# Mutating a nanobody against an HTH HARE-type domain

The target is an HTH HARE-type domain-containing protein from Paenibacillus: MTKVTQTQAVIEAMKQKGGYATLKELYVDVRQVEGVEWKTKTPDATIRRIVQNQKYFFKIRAGLWGLNEMKDSLPLEVIENNESNK

The starting nanobody, numbered sequentially along its chain: QVQLVESGGGLVQAGGSLRLSCAASGADLRYLFMTWFRQAPGKEREFVAAVGSSGGSATYLPSVKGRFTISRDNAKNTVYLQMSSLKPEDTAVYYCGGRGFDRRTRTPSTYYWGQGTQVTVSS

Predicted complex (target, then binder):
Amino acid sequence: MTKVTQTQAVIEAMKQKGGYATLKELYVDVRQVEGVEWKTKTPDATIRRIVQNQKYFFKIRAGLWGLNEMKDSLPLEVIENNESNK
Amino acid sequence: QVQLVESGGGLVQAGGSLRLSCAASGADLRYLFMTWFRQAPGKEREFVAAVGSSGGSATYLPSVKGRFTISRDNAKNTVYLQMSSLKPEDTAVYYCGGRGFDRRTRTPSTYYWGQGTQVTVSS
Repeated sequence: MTKVTQTQAVIEAMKQKGGYATLKELYVDVRQVEGVEWKTKTPDATIRRIVQNQKYFFKIRAGLWGLNEMKDSLPLEVIENNESNK
Repeated sequence: QVQLVESGGGLVQAGGSLRLSCAASGADLRYLFMTWFRQAPGKEREFVAAVGSSGGSATYLPSVKGRFTISRDNAKNTVYLQMSSLKPEDTAVYYCGGRGFDRRTRTPSTYYWGQGTQVTVSS
């Protein structure tokens, strides 16, 4: 059995969603990745902290996050900022 | 409703090539994020390739990069996966997936999946 870090579990869950996901989706899907341990009583809070790591993740908008490695393949309408950022 | 239908699978010798097709109906493919996944027996489903609505930009599983090419033909509402230099390790059921974005709710849609097409690479 290959050990999987919590950060790697979030990356894998996001890849299964095509490189972007809501936090709500991650709260469910990350827990289902094989080889990872979730000993905390607050796994959702841990997931929220993990996505802050700008090495791997970027914020699309509140509650919606993207994977840097797949950023260029994401739909423009998903990654475009609101009118305030155009 | 959105329907995705894969085709083009089959049996091929190692080193050979296949082109998989994914025909979409019920949605304009230009506005979907399109993916290919594969699942070998006894293994978890594995991401293979993705291309967004922006076209030309694609992401690949490292083990297939340089051998597989995802592309789209918007006139035919179809996405392709061109596979070259095939290896026995590429044997799997290949699934086409698509995901839209609901601008009213500002949320991604559910993922739509095809039925899968079998690719078998013999040594």

All structures and binding changes here are computed predictions, not laboratory measurements.

1. What does G100R do in the nanobody's CDR3? The prediction is essentially level. Neither glycine nor arginine keeps in touch with the target, so the added charge has no partner, although the nanobody settles in a somewhat different position. The starting design remains the template, the best design so far, on which the next variant is built.

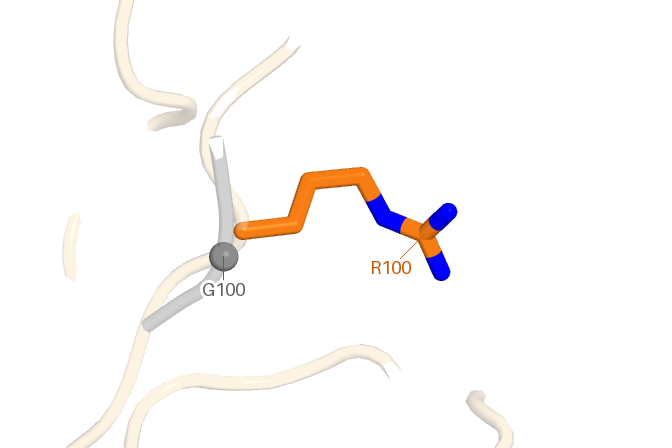
G100R, with no target residue near enough to draw; these close-ups show old side chains in gray, new ones in orange and target residues in blue. Each close-up shows one of several predicted models, with close polar atoms joined by dashes; the text goes by what most predictions agree on, which may be fewer bonds.

2. How does the nanobody respond to F33R in CDR1 with F101Y in CDR3? The pair brings a large predicted gain. F33 lies against target G18, Y20 and P75. R33 keeps P75, adds S73 and L74, and hydrogen-bonds to the G18 backbone and to both backbone and side chain of S73. Y101, like F101, rests on target E77 and V78. The new polar bonds may explain the gain, but neither mutation is tested alone. Both enter the template.

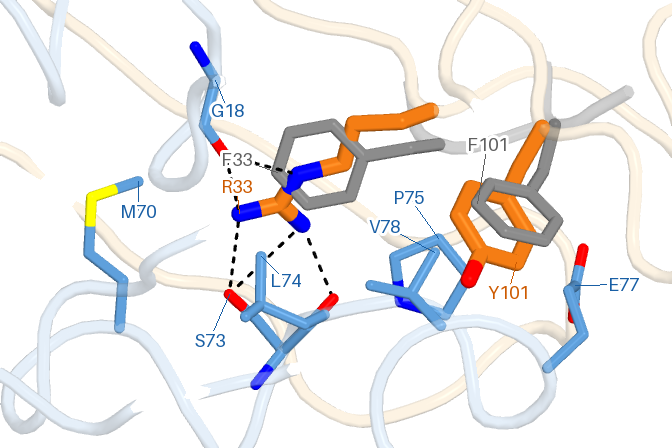
F33R and F101Y with target G18, S73, L74, P75, E77 and V78.

3. What happens with R106G in CDR3? This is a large predicted loss, and the complex can no longer be modelled reliably. In the template, R106 leans on target R61, bonds to it through its own backbone, and hydrogen-bonds to the target's I60 backbone. Glycine removes the side chain and may also loosen the loop. R106 stays.

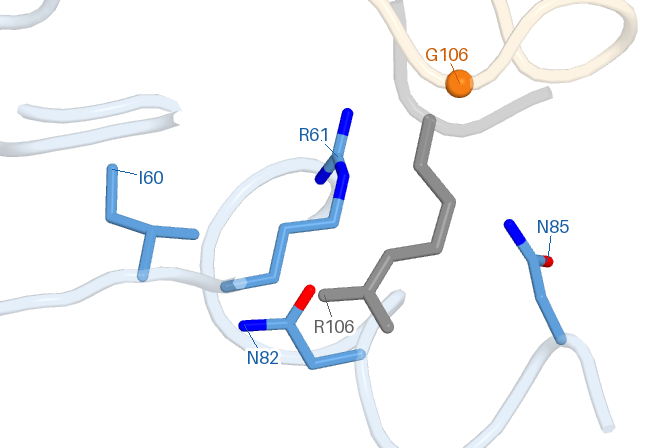
R106G with target I60, R61, N82 and N85.

4. Does L29I in CDR1 make a difference? It comes out ahead in the prediction. Neither residue has a lasting contact with the target, so the contacts do not explain this. I29 joins the template.

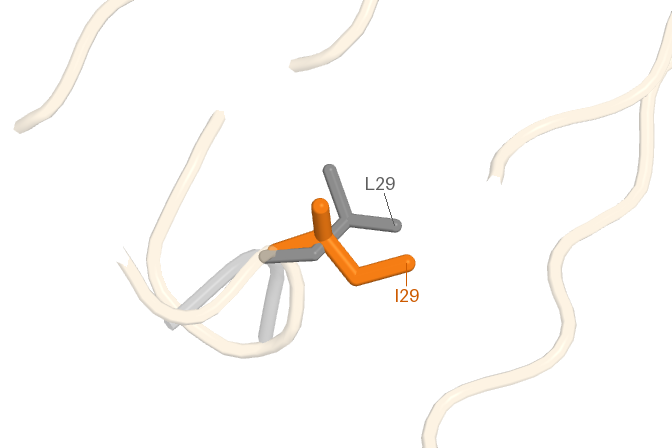
L29I, with no target residue within drawing range.

5. How do Y31F and R33N in CDR1 fare with R106G? The variant falls behind in the prediction. Y31 only grazes target E77, and F31 has no regular partner. The shorter N33 keeps the hydrogen bond to the target's G18 backbone and the contact with P75, but lets go of S73 and L74. G106 retains just the backbone bond to target R61. R106G is a suspect, given its result alone, and the template is unchanged.

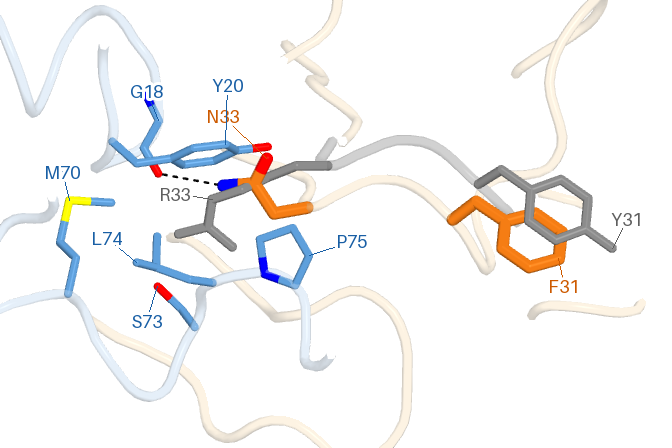
R33N and Y31F with target G18, Y20, S73, L74 and P75.

6. What about R33N and R106G without the mutation at 31? Again there is a predicted loss, so Y31F is not needed for the decline. Here N33 hydrogen-bonds to the backbones of target G18 and S73 and sits against G18, Y20 and P75, which shows that asparagine can reach the same backbone partners as arginine. G106 once more holds target R61 by its backbone alone. Neither mutation is adopted.

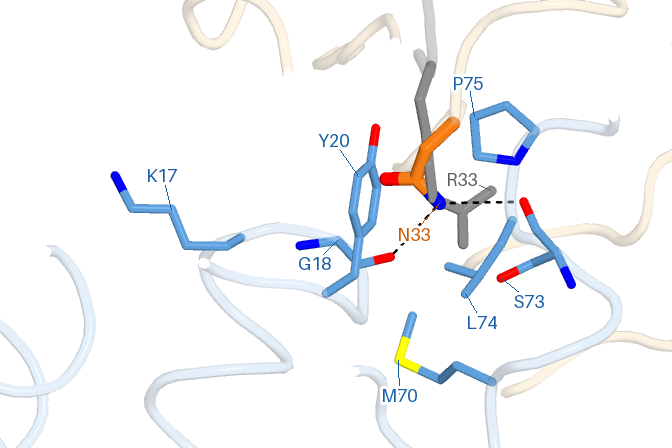
R33N with target G18, Y20, S73, L74 and P75.

7. Where do Y31F and R33N lead when combined with S54T in CDR2? This combination gives a predicted gain. F31 and N33 behave as in variant 5, and T54, like S54, only brushes target L76. Elsewhere, nanobody S57 forms a backbone-to-backbone bond with target D72, and R106 bonds to the backbones of target I60 and N81. The contrast with variant 5 suggests that keeping R106 matters, though S54T also differs. All three mutations are carried forward.

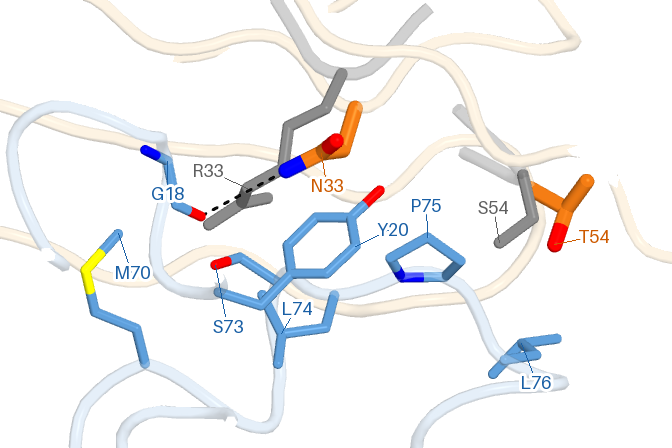
R33N and S54T with target G18, Y20, S73, P75 and L76.

8. What is the effect of A58P in CDR2? The prediction hardly moves. A58 has no regular target contact, and P58 just reaches target S73. The backbones of nanobody A50 and S57 gain bonds to S73, while the S57 bond to target D72 and the R106 bond to target N81 disappear. The exchange seems roughly even, and the template keeps A58.

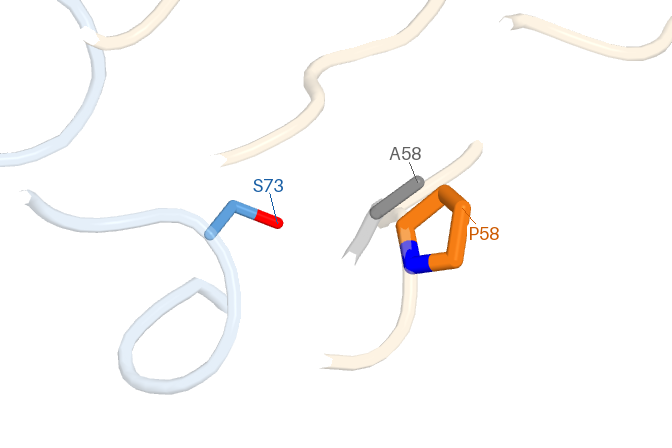
A58P beside target S73.

9. What follows from N33D with R106G? A large loss is predicted. D33 still touches target P75 but lacks the hydrogen bond to the G18 backbone, plausibly because aspartate, unlike asparagine or arginine, has no side-chain donor for a backbone carbonyl. G106 gives up the bonds to target I60 and N81. Since R106G is costly by itself, the share due to D33 is uncertain. The template stands.

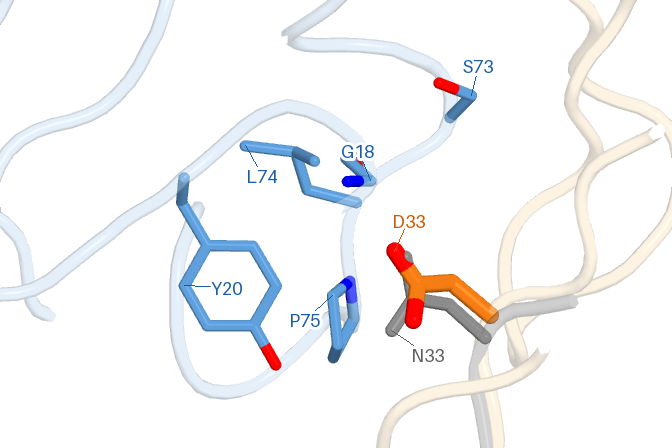
N33D with target G18, Y20, S73, L74 and P75.

10. How do A50D and S53T in CDR2 combine with Y101L? They come out far behind in the prediction. D50 turns a faint contact with target M70 and S73 into packing and a hydrogen bond, and T53 sits more firmly on target P75. L101, however, keeps only E77 and V78 of the tyrosine's target partners, losing Y20 and P75. The smaller side chain, or the cost of enclosing a charge at 50, could outweigh the added contacts. None of the three is kept.

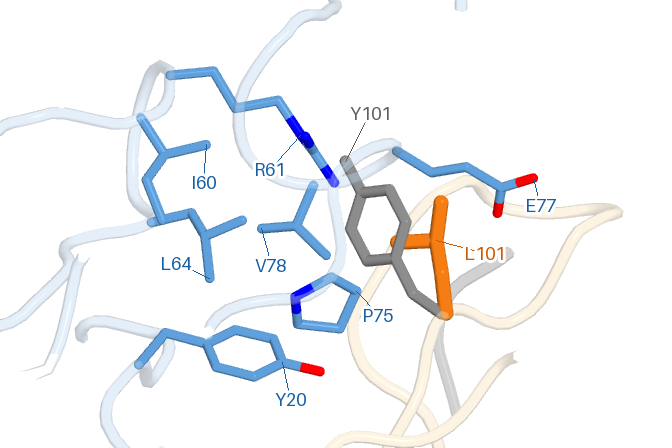
Y101L with target Y20, P75, E77 and V78.

11. What does R99L do in CDR3? The predicted loss is large, with no dependable placement of the nanobody. R99 lies along target K17 and Y20, hydrogen-bonds to the Y20 backbone and forms a salt bridge with E25. Leucine offers a nonpolar surface but can make neither polar interaction, a likely reason for the result. The template retains R99.

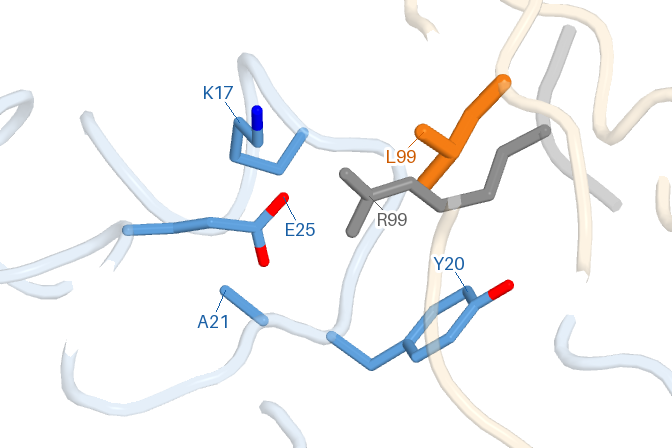
R99L with target K17, Y20, A21 and E25.

12. And R99H, together with G56K in CDR2? This too lands far behind in the prediction. H99 preserves contact with target K17 and Y20 and bonds to their backbones, but a hydrogen bond to E25 replaces the salt bridge. K56 finds no steady partner where glycine skimmed target D72, and the neighbouring S57 loses its D72 bond. Histidine is mostly uncharged, so a need for positive charge at 99 would fit both this variant and the last, though G56K may contribute. Both mutations are dropped.

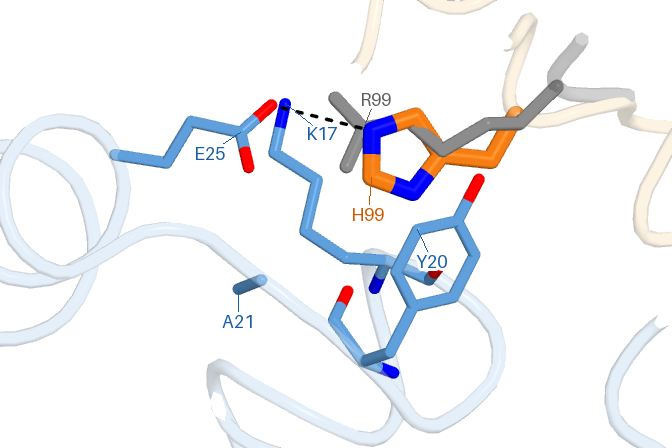
R99H with target K17, Y20, A21 and E25.

13. What comes of Y101R? It produces a large predicted loss and leaves the binding geometry uncertain. Y101 spreads over target Y20, P75, E77 and V78. Arginine might pair with E77, but much of this patch is nonpolar and probably suits a flat ring better. That reading also fits the earlier phenylalanine and the reduced coverage by leucine. Y101 remains.

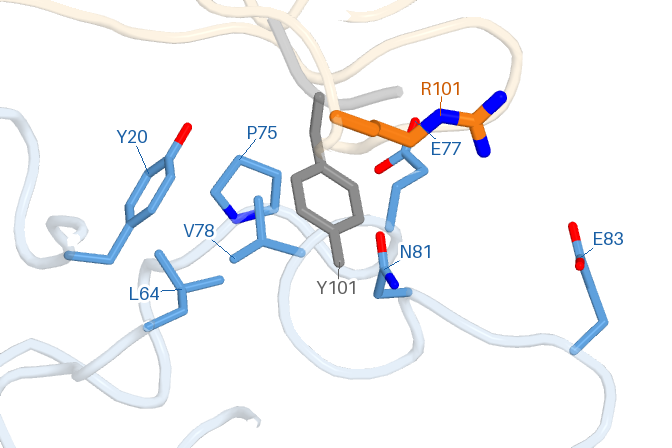
Y101R with target Y20, L64, P75, E77 and V78.

14. How does CDR3 take P108D with Y111I? The variant trails by a wide margin in the prediction. P108 nestles against target Y20, T22 and L64, whereas D108 loses these contacts and brings a negative charge near target E25. I111 keeps the tyrosine's contact with target K17 but not G18. Lost packing and repulsion at 108 are plausible causes, although the two mutations are not separated. The template does not change.

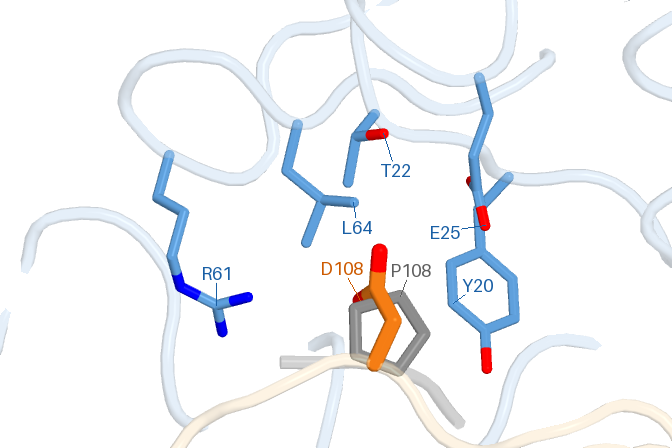
P108D with target Y20, T22, E25 and L64.

15. What does L32W change in CDR1? The result is a predicted gain. L32 has no persistent target contact, and W32 only skims target P75. Nearby, nanobody N33 adds a hydrogen bond to the target's S73 backbone and S53 adds one to the L76 backbone, while Y111 loses target G18. The bulky ring may therefore act indirectly, by positioning its neighbours. W32 enters the template.

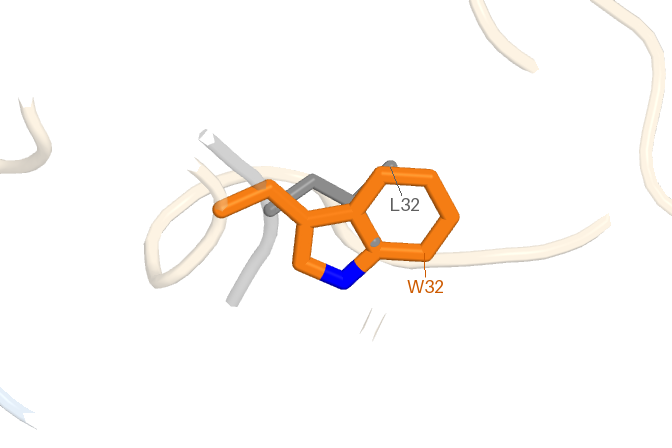
L32W, with no target residue close enough to be shown.

16. What happens when A50Y accompanies R106G? The prediction shows a large loss and yields no trustworthy complex. A50 sits at the edge of contact with target M70 and S73, where a tyrosine could be crowded. R106 now holds target R61 only through its backbone, so any benefit of the arginine may lie in shaping the loop. R106G could account for the loss alone, leaving the effect of A50Y unresolved. Neither is retained.

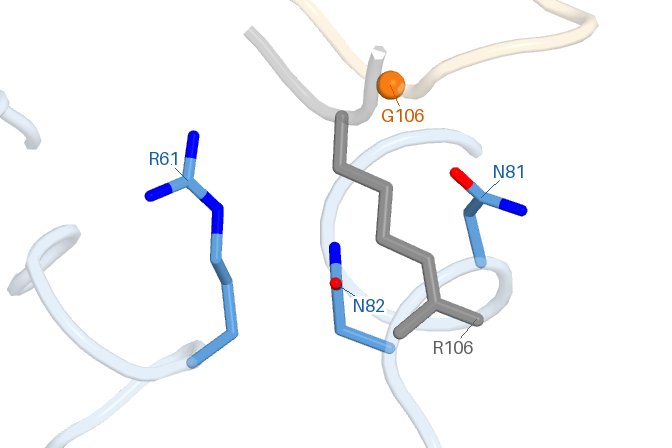
R106G, laid onto the template's pose, with target R61, N81 and N82.

17. How do G52S and T59L in CDR2 fare with R99T? They finish far behind in the prediction, without a credible bound arrangement. G52 lies just off target S73 and L74, perhaps with little room for a side chain. T59 touches target M70 and hydrogen-bonds to S73, a bond leucine's side chain cannot make. T99 lacks the charge to pair with target E25, echoing the other replacements of R99. No single cause can be assigned, and the template is kept.

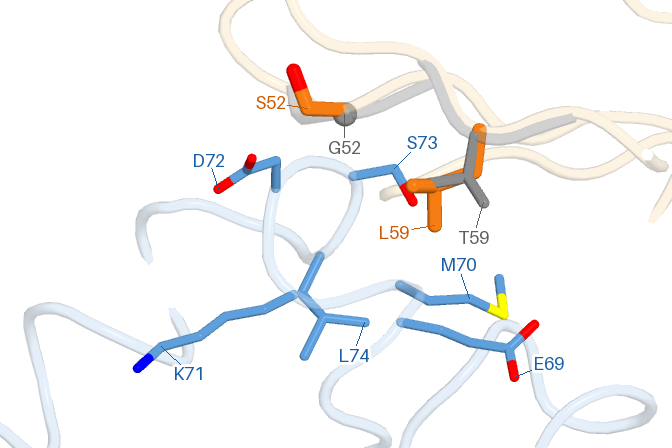
T59L and G52S, laid onto the template's pose, with target M70, D72, S73 and L74.

18. What is the outcome of T59H with Y111Q? A large predicted loss follows. H59 keeps target M70 and gains packing and hydrogen bonds with E69, but gives up S73. Q111 trades the tyrosine's contact with target K17 for a bond to the Q16 backbone. Nanobody N33 and S53 also lose their bonds to target S73 and L76. The new bonds apparently do not repay what is lost, and both mutations are discarded.

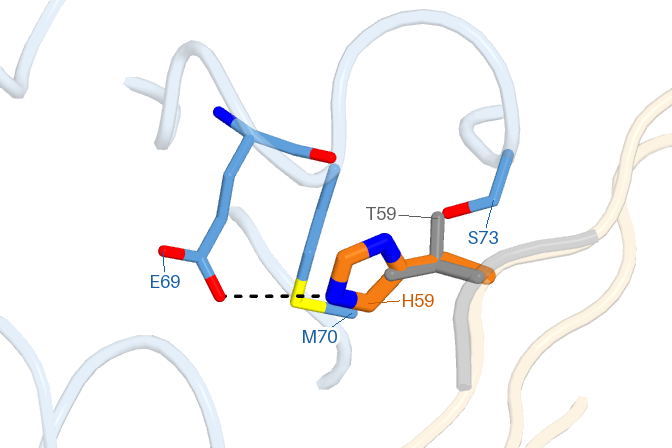
T59H with target E69, M70 and S73.

The best design overall is variant 15, which carries L29I, Y31F, L32W, F33N, S54T and F101Y. It comes out far ahead of the start in the prediction, with a confidently modelled interface.

Its sequence is: QVQLVESGGGLVQAGGSLRLSCAASGADIRFWNMTWFRQAPGKEREFVAAVGSTGGSATYLPSVKGRFTISRDNAKNTVYLQMSSLKPEDTAVYYCGGRGYDRRTRTPSTYYWGQGTQVTVSS

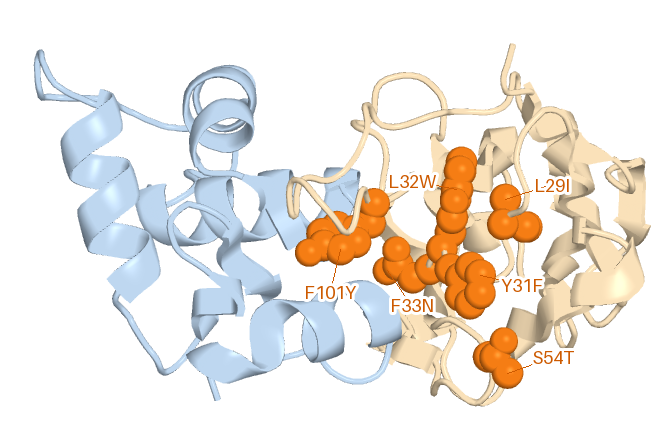
The whole final complex, with the target in pale blue, the nanobody in pale orange and side chains that differ from the start as orange spheres.

What does this target want from a binder? In CDR3, the predictions favor arginine at 99, pairing with target E25 while lying along K17 and Y20, and an aromatic ring at 101, where the final tyrosine covers target E77 and V78 and hydrogen-bonds to N81 and N82. They also favor keeping arginine at 106, beside target R61. With less direct evidence, they support proline at 108 against target Y20, T22 and L64, and tyrosine at 111 against K17. Nanobody R103 forms a salt bridge with target E77, and framework F37, R45 and F47 meet target K15, Q16 and M70, but these positions are untested.

In CDR1 and CDR2, the favored designs offer hydrogen bonds to the target's exposed backbone. A donor at 33, asparagine or arginine, reaches target G18 and S73, while nanobody S53 and S57 engage L76 and D72. Threonine at 59 links target M70 and S73. Isoleucine at 29 and tryptophan at 32 each give a predicted gain with little or no direct contact.

The predictions argue most clearly against glycine at 106, leucine at 99 and arginine at 101. Aspartate at 33, 50 or 108, other uncharged residues at 99, and replacements at 59 or 111 also warrant caution, though they appear only in combinations.